# Changes to an antibody Fv against chicken otoraplin

The target is otoraplin from Gallus gallus.

Target sequence: IFMDKLASKKLCADDDCVYTISLVRAEEDYNAPDCRFINIKKGQLIYVYSKLVKEKESGEFWAGSVYGEEYEDHMGTVGYFPRSLVSEQHVYQEANKTIPTTDIDFFCE

Starting Fv sequence: VH: EVTLKESGPALVKPTQTLTLTCTFSGFSLSTFEIYVGWIRQPPGKALEWLANISSSDTKYYNPSLKNRLTISKDTSKNQVVLTMTNMDPVDTATYYCARVDLVSIDVWGQGTMVTVSS VL: DIQMTQSPSSLSASVGDRVTITCLASEDIDILLAWYQQKPGKAPKLLIYATDNLQSGVPSRFSGSGSGTDYTLTISSLQPEDFATYYCQQNYKYPLTFGGGTKVEIK

Structure prediction before any mutation:
């Protein structure tokens, strides 16, 4: 299903938004309100792949996956979460490429 | 279950080239943040990282051994190969292949002992 | 290259003791520090990644802490199976480098 866009632009480390930008730690729990988002528990590590460009009064959202030993290649499902609930522990590569979002960026089931 | 297994000769003469093969299962080298790497350990001594290779064929080498090491992969066979030229008795060690991610070396092979002597 | 200085190089301890092992990096490594346990004749086993995250299946008596250049592995109550050699390793930048190891022996 195609969900409403959260932003028209995103920042990525590469043109395909597949390289990890940073490692972040969740400082608070987050319950996903719909399938575009991921659940987070305080203390989890998250790989960040893109940073939505904040528009208007809406919150700033980043895209990432929860690091977990139970997942293949240690990567959980990719989805959005509020930037305000995480602290950036390490930056692997600066997100200096501005890329338009598409309908695929908000397709989920 | 993720496993890695090293294979190659147990004995090599000085100046010869060592070729080690890592055969892995339980994952594919197809994800950008996963690497296969090689680490060695001389008897009774500390661990030394040798090389990593990524799914995109990006290669990283220990600069102290850079001119002697070559790492390559065959993704269709789930294999990674390390070649080390001009072997010397000081290179006698257990050689491990391992899975590496951005935060750790999380799964290690059992290791293979390589002795370099005439 | 980032040099990892691990101390002590060896220690003797009794079952039930609290054991602390330190690892100093020659430059800031942004919490990208892992700890490994190695028993004789065996491959190393990951204990802790990213400073303080316990690998699945590792007992809770193991913990890690630190930031910047200073990192610590703690075993809160040493058990018979914990007698081994411990290594720290930075994953911050290439080349990946290990500490010299700390051998924990029975007293």
């Amino acid at each position: 299903i195609f969900m409403d866009k959260l932003a028209s632009k995103k920042l990525c480390a590469d043109d395909d938004c597949v390289y990890t930008i940073s490692l972040v730690r969740a400082e608070e729990d987050y319950n996903a309100p719909d399938c575009r988002f991921i659940n987070i528990k305080k203390g989890q590590l998250i790989y960040v792949y893109s940073k939505l460009v904040k528009e208007k009064e809406s919150g700033e959202f980043w895209a990432g996956s929860v690091y977990g030993e139970e997942y293949e290649d240690h990567m959980g499902t990719v989805g959005y979460f509020p930037r305000s609930l995480v602290s950036e522990q390490h930056v692997y590569q600066e997100a200096n490429k501005t890329i338009p979002t598409t309908d695929i960026d908000f397709f989920c089931e | 279950e993720v496993t890695l297994k090293e294979s190659g000769p147990a004995l090599v003469k000085p100046t010869q080239t060592l070729t080690l093969t890592c055969t892995f299962s339980g994952f594919s080298l197809s994800t950008f943040e996963i690497y296969v790497g090689w680490i060695r350990q001389p008897p009774g001594k500390a661990l030394e990282w040798l090389a990593n290779i990524s799914s995109s064929d990006t290669k990283y080498y220990n600069p102290s051994l850079k001119n002697r090491l070559t790492i390559s992969k065959d993704t269709s066979k789930n294999q990674v190969v390390l070649t080390m030229t001009n072997m010397d008795p000081v290179d006698t060690a257990t050689y491990y292949c391992a899975r590496v991610d951005l935060v750790s070396i999380d799964v290690w092979g059992q290791g293979t002992m390589v002795t370099v002597s005439s | 290259d980032i040099q990892m200085t691990q101390s002590p190089s060896s220690l003797s301890a009794s079952v039930g003791d609290r054991v602390t092992i330190t690892c100093l990096a020659s430059e800031d490594i942004d919490i990208l520090l892992a700890w490994y346990q190695q028993k004789p004749g065996k491959a190393p086993k990951l204990l802790i990644y990213a400073t303080d995250n316990l690998q699945s299946g590792v007992p809770s008596r193991f913990s890690g802490s630190g930031s910047g250049t200073d990192y610590t592995l703690t075993i809160s109550s040493l058990q018979p199976e914990d007698f081994a050699t411990y290594y720290c390793q930075q994953n911050y930048k290439y080349p990946l480098t290990f500490g010299g190891g700390t051998k924990v022996e029975i007293k």

Every structure and binding outcome here is a computational prediction, not a measurement.

## Trial 1: glutamine in place of L:Asp30

The variant with glutamine in place of L:Asp30 probably loses affinity, according to the prediction. (H: and L: mark the binder's heavy and light chains, each numbered sequentially.) In CDR-L1, the aspartate hydrogen-bonds to target His90 and rests against it. Glutamine keeps the bond but loses the packing, perhaps because it is one carbon longer. The starting design remains the best so far.

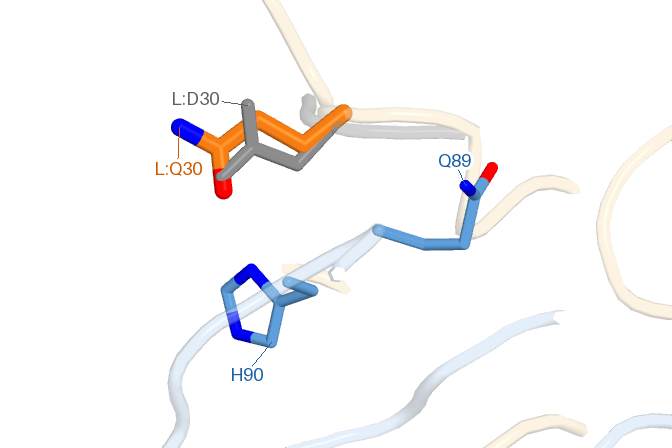
Glutamine (orange) in place of L:Asp30 (gray), with target Gln89 and His90 in blue. Dashes in these pictures mark polar contacts in a single prediction; only those that persist from model to model count as bonds in the text.

## Trial 2: isoleucine in place of H:Val103

Bearing isoleucine in place of H:Val103, the binder is predicted to bind the target more strongly. This CDR-H3 valine touches only target Tyr67, whereas isoleucine also reaches Leu23 and Tyr47 on the target's strands. The extra carbon likely fills out a hydrophobic patch while preserving the branched shape. The change is carried forward.

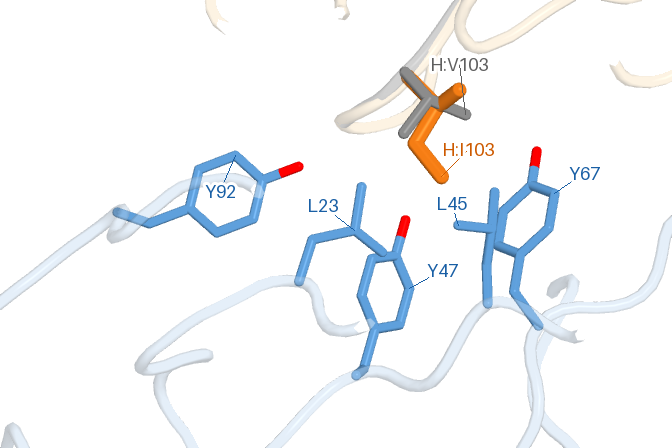
Isoleucine in place of H:Val103, with target Leu23, Leu45, Tyr47, Tyr67 and Tyr92.

## Trial 3: asparagine in place of L:Leu32

Per the model, asparagine in place of L:Leu32 severely impairs recognition of the target. The leucine, in CDR-L1, lies against target His90. The variant cannot be placed reliably on the target, so there are no new contacts to compare. A polar amide may be a poor substitute for leucine's nonpolar surface. Leucine stays.

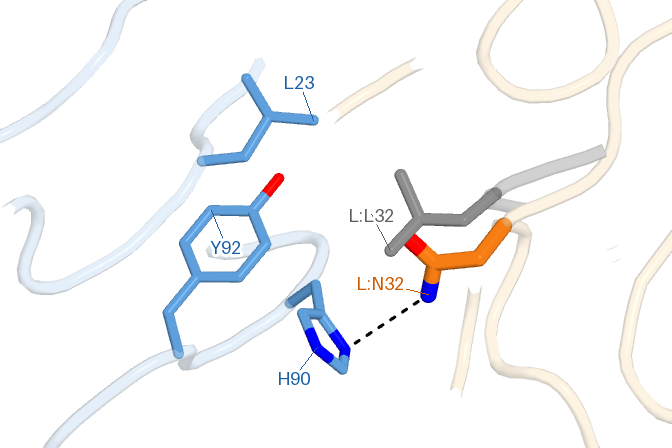
Asparagine in place of L:Leu32, with target Leu23, His90 and Tyr92.

## Trial 4: lysine in place of L:Gln55

In terms of predicted binding, lysine in place of L:Gln55 is an improvement over the best design so far. The CDR-L2 glutamine only grazes target Glu69, while lysine lies along this loop residue and forms a salt bridge with it. The charge pairing appears to outweigh losses elsewhere, including the packing of neighboring L:Ser56 against the same glutamate. Lysine is carried forward alongside H:Ile103.

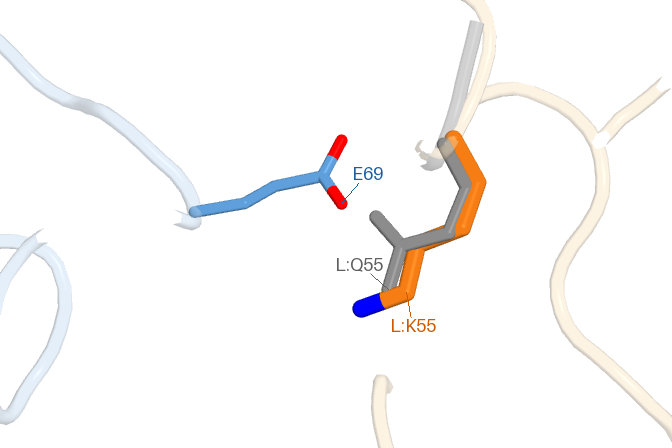
Lysine in place of L:Gln55, with target Glu69.

## Trial 5: glutamate in place of H:Asp101

The variant with glutamate in place of H:Asp101 keeps about the same predicted affinity. At this CDR-H3 position, either acid hydrogen-bonds to target Tyr67 and His74 and presses against the tyrosine. Glutamate adds packing with the histidine, while H:Phe32, H:Glu33 and H:Ile34 give up contacts. Preserving the carboxylate and its hydrogen bonds plausibly makes the extra length tolerable. With no clear gain, aspartate stays.

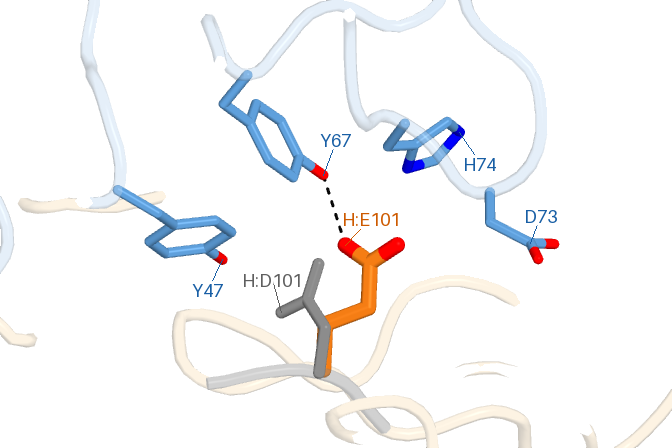
Glutamate in place of H:Asp101, with target Tyr47, Tyr67, Asp73 and His74.

## Trial 6: phenylalanine in place of L:Ile31

With phenylalanine in place of L:Ile31, the binder is expected to bind less strongly than the best design so far. The CDR-L1 isoleucine sits against target Gln89, which the phenyl ring hardly meets. A flat, rigid ring seems to fit this spot less well than a compact branched chain. The change is dropped.

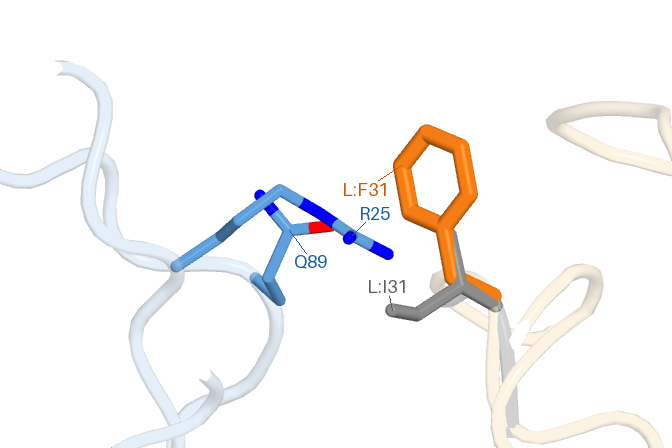
Phenylalanine in place of L:Ile31, with target Arg25 and Gln89.

## Trial 7: glutamate in place of H:Thr31

Per the model, glutamate in place of H:Thr31 impairs recognition of the target. The threonine, in CDR-H1, touches target Asp73 and hydrogen-bonds to it. Glutamate remains in contact but trades that bond for a negative charge beside another, so repulsion is a likely cause. The salt bridge from L:Lys55 to target Glu69 also disappears. Threonine is retained.

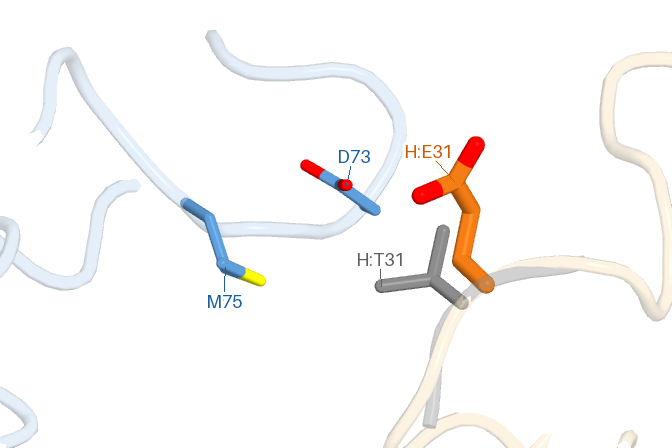
Glutamate in place of H:Thr31, with target Asp73 and Met75.

## Trial 8: threonine in place of H:Ile34

For computed binding, threonine in place of H:Ile34 is a step backward from the best design so far. This CDR-H1 isoleucine leans on target Asp73, and the smaller threonine only brushes it. Elsewhere, H:Glu33 loses a hydrogen bond to target Thr20 and L:Lys55 loses its salt bridge. Isoleucine's bulk may help seat the binder against the target's acidic loop, and it stays.

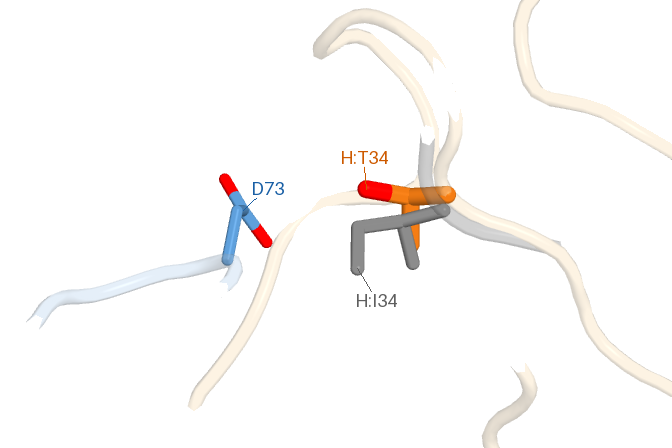
Threonine in place of H:Ile34, with target Asp73.

## Trial 9: glutamate in place of L:Lys55

The variant with glutamate in place of L:Lys55 loses predicted affinity. The side chain still lies against target Glu69, but like charges now meet where the salt bridge was. Some CDR-H1 contacts with target Thr20 and Asp73 are lost too. Lysine fares better here than either glutamine or glutamate, which suggests that positive charge is the useful feature. Lysine is kept.

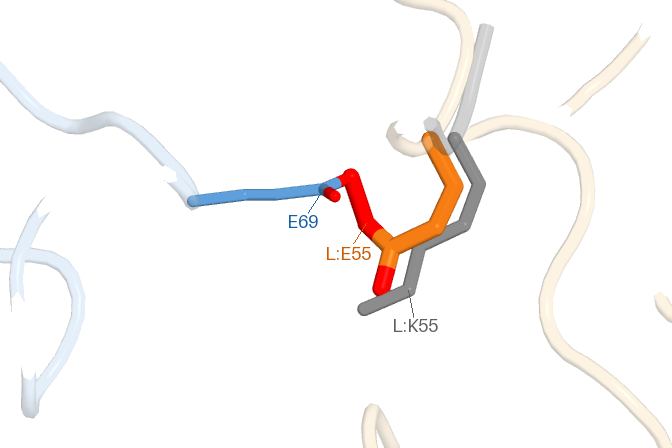
Glutamate in place of L:Lys55, with target Glu69.

## Trial 10: glutamate in place of L:Asp30

Bearing glutamate in place of L:Asp30, the binder is modelled as binding less strongly. Like glutamine in trial 1, glutamate holds the hydrogen bond to target His90 but no longer nestles against it, and H:Thr31 again loses its bond to target Asp73. Since the charge is unchanged this time, added length is the likelier shared problem. Aspartate stays.

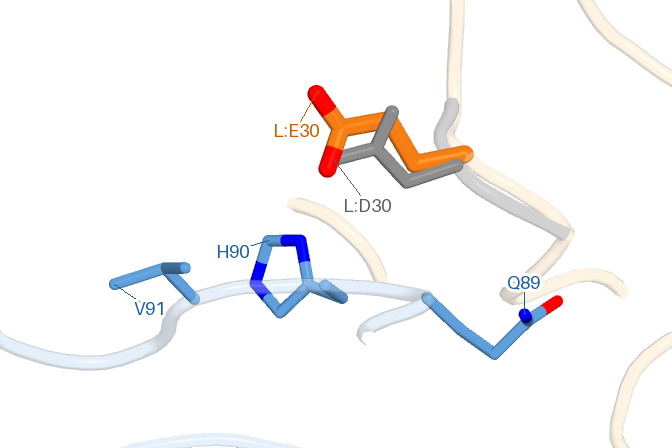
Glutamate in place of L:Asp30, with target Gln89, His90 and Val91.

## Trial 11: tryptophan in place of L:Ile31

According to the model, tryptophan in place of L:Ile31 weakens recognition of the target. Tryptophan contacts target Gln89 as isoleucine does, and nothing shifts elsewhere, so the contacts do not explain the loss. Together with the phenylalanine result, it suggests that large aromatic side chains are a poor match here. Isoleucine is retained.

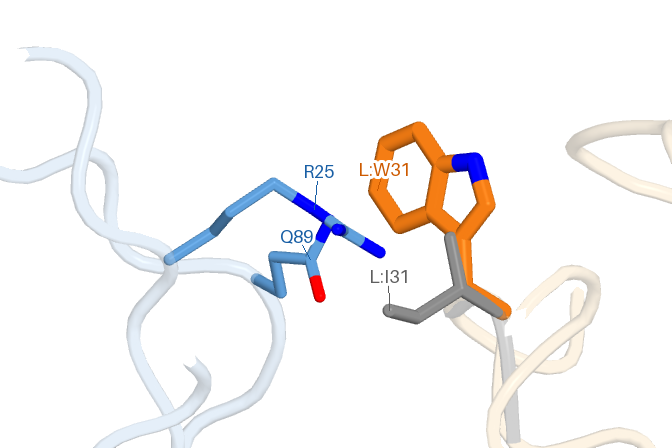
Tryptophan in place of L:Ile31, with target Arg25 and Gln89.

## Trial 12: threonine in place of H:Asp101

In terms of predicted binding, threonine in place of H:Asp101 is a large step backward from the best design so far. Threonine touches target His74, but the hydrogen bonds to target Tyr67 and His74 are gone, as is the packing against the tyrosine. A short, neutral side chain apparently cannot do the carboxylate's job, even with a hydroxyl group. The change is discarded.

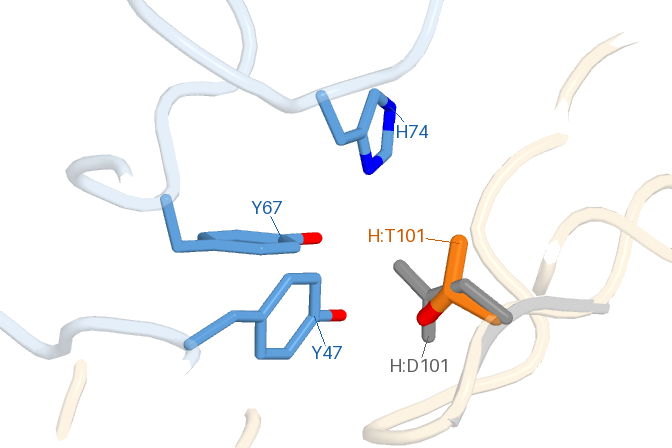
Threonine in place of H:Asp101, with target Tyr47, Tyr67 and His74.

## Trial 13: histidine in place of H:Asp101

The variant with histidine in place of H:Asp101 suffers a large loss of predicted affinity. Histidine lies against target Tyr67, His74 and Met75 and hydrogen-bonds to the backbone of target Asp73. Yet, like threonine, it lacks the bonds to target Tyr67 and His74 that aspartate and glutamate make. Broader contact seems unable to compensate for those specific interactions. Aspartate stays.

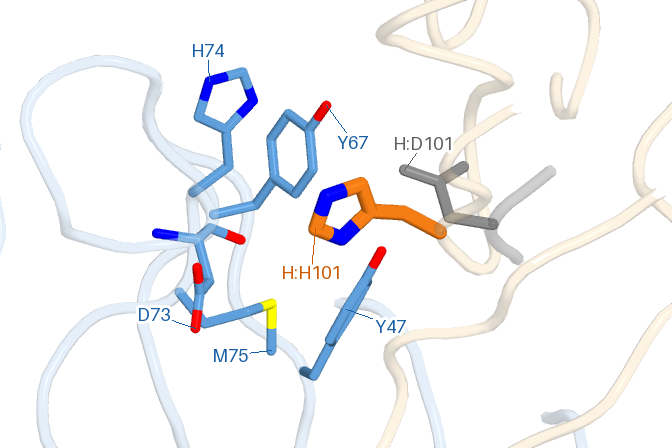
Histidine in place of H:Asp101, with target Tyr47, Tyr67, Asp73, His74 and Met75.

## Trial 14: isoleucine in place of H:Leu102

With isoleucine in place of H:Leu102, the binder is predicted to bind far less strongly. This CDR-H3 leucine fits among target Thr20, Tyr47 and Tyr92, and its backbone hydrogen-bonds to the last of these. Isoleucine still touches the tyrosines but loses the threonine contact and the backbone bond, and CDR-H1 contacts rearrange as well. Because the two residues are isomers, the cost likely comes from shape, with isoleucine branching closer to the backbone. Leucine is kept.

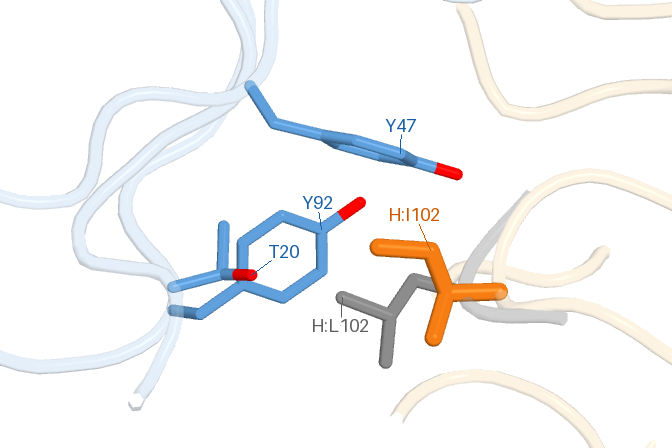
Isoleucine in place of H:Leu102, with target Thr20, Tyr47 and Tyr92.

## Trial 15: valine in place of L:Tyr92

Per the model, valine in place of L:Tyr92 slightly enhances recognition of the target. At this CDR-L3 position, either residue rests against target His90, and the other contacts are unchanged. The aromatic ring thus appears dispensable, though the contacts offer no reason for the small gain. Valine is carried forward with H:Ile103 and L:Lys55.

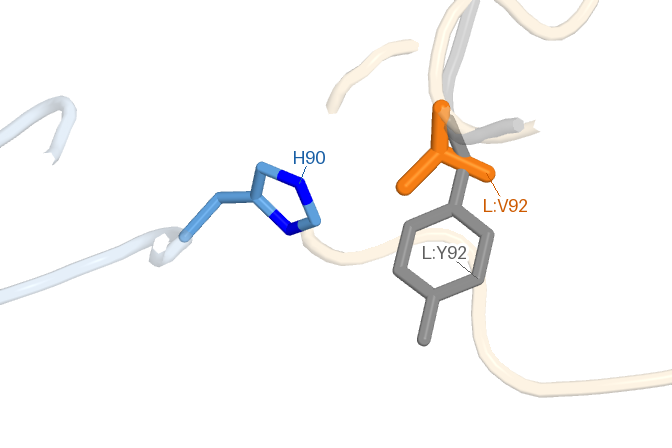
Valine in place of L:Tyr92, with target His90.

## Trial 16: asparagine in place of L:Ser56

For predicted binding, asparagine in place of L:Ser56 is neither a clear gain nor a clear loss relative to the best design so far. This CDR-L2 residue hydrogen-bonds to target Glu69 through its backbone, which may be why a new side chain is tolerated. Asparagine adds packing against that glutamate, while the heavy chain gains some contacts and loses others. Serine stays.

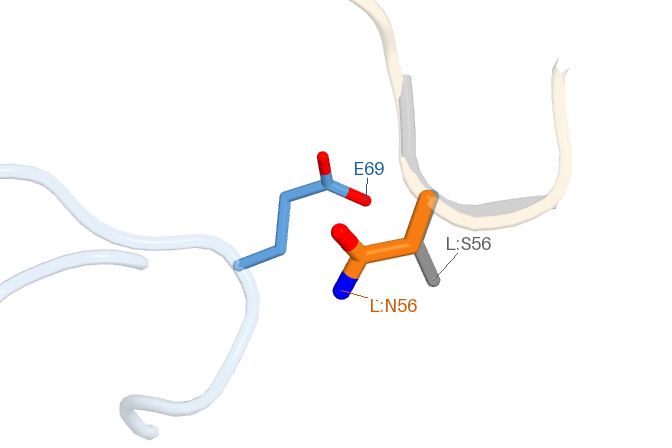
Asparagine in place of L:Ser56, with target Glu69.

## The final design

The best design overall is the one from trial 15, with isoleucine in place of H:Val103, lysine in place of L:Gln55 and valine in place of L:Tyr92. It is predicted to bind far better than the starting design, and its interface is modelled with confidence.

Final Fv sequence: VH: EVTLKESGPALVKPTQTLTLTCTFSGFSLSTFEIYVGWIRQPPGKALEWLANISSSDTKYYNPSLKNRLTISKDTSKNQVVLTMTNMDPVDTATYYCARVDLISIDVWGQGTMVTVSS VL: DIQMTQSPSSLSASVGDRVTITCLASEDIDILLAWYQQKPGKAPKLLIYATDNLKSGVPSRFSGSGSGTDYTLTISSLQPEDFATYYCQQNVKYPLTFGGGTKVEIK

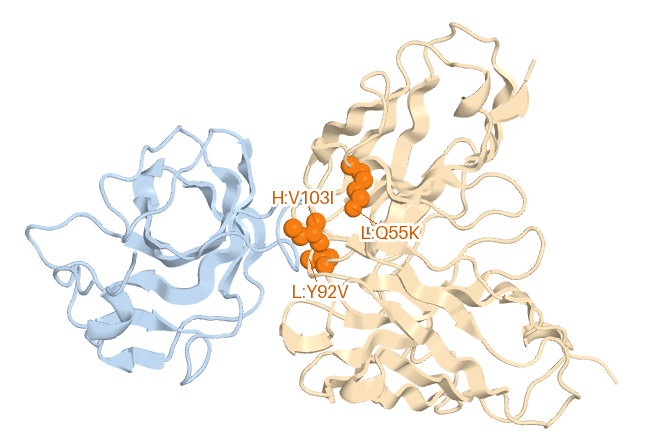
The whole final complex, with the target in pale blue, the binder in pale orange and the side chains that differ from the start as orange spheres.

## What otoraplin wants from a binder

The predictions favor a CDR-H3 that pairs an acid with closely fitted aliphatic side chains. H:Asp101 supplies a carboxylate for target Tyr67 and His74, and glutamate serves about equally well, whereas threonine and histidine fare far worse. Next to it, the preference is for H:Leu102 among target Thr20, Tyr47 and Tyr92, and for H:Ile103 against target Leu23, Tyr47 and Tyr67. Exact shape seems to count, since even an isomer of H:Leu102 is very costly.

Along the target's acidic loop, the predictions favor the positive charge of L:Lys55 at Glu69, and the neutral hydrogen bonding of H:Thr31 and the bulk of H:Ile34 at Asp73. Around target Gln89 and His90, they favor the short L:Asp30 and the aliphatic L:Ile31 and L:Leu32, with a slight preference for L:Val92. The final model also has H:Arg99 and H:Asp106 bonding to target His74, and L:Asp52 pairing with target Arg25, but no trial tests those positions.

The predictions argue against putting an acid in place of H:Thr31 or L:Lys55, lengthening L:Asp30, or replacing L:Ile31 with a large aromatic residue. They also disfavor small polar substitutes for H:Ile34 and, especially, L:Leu32.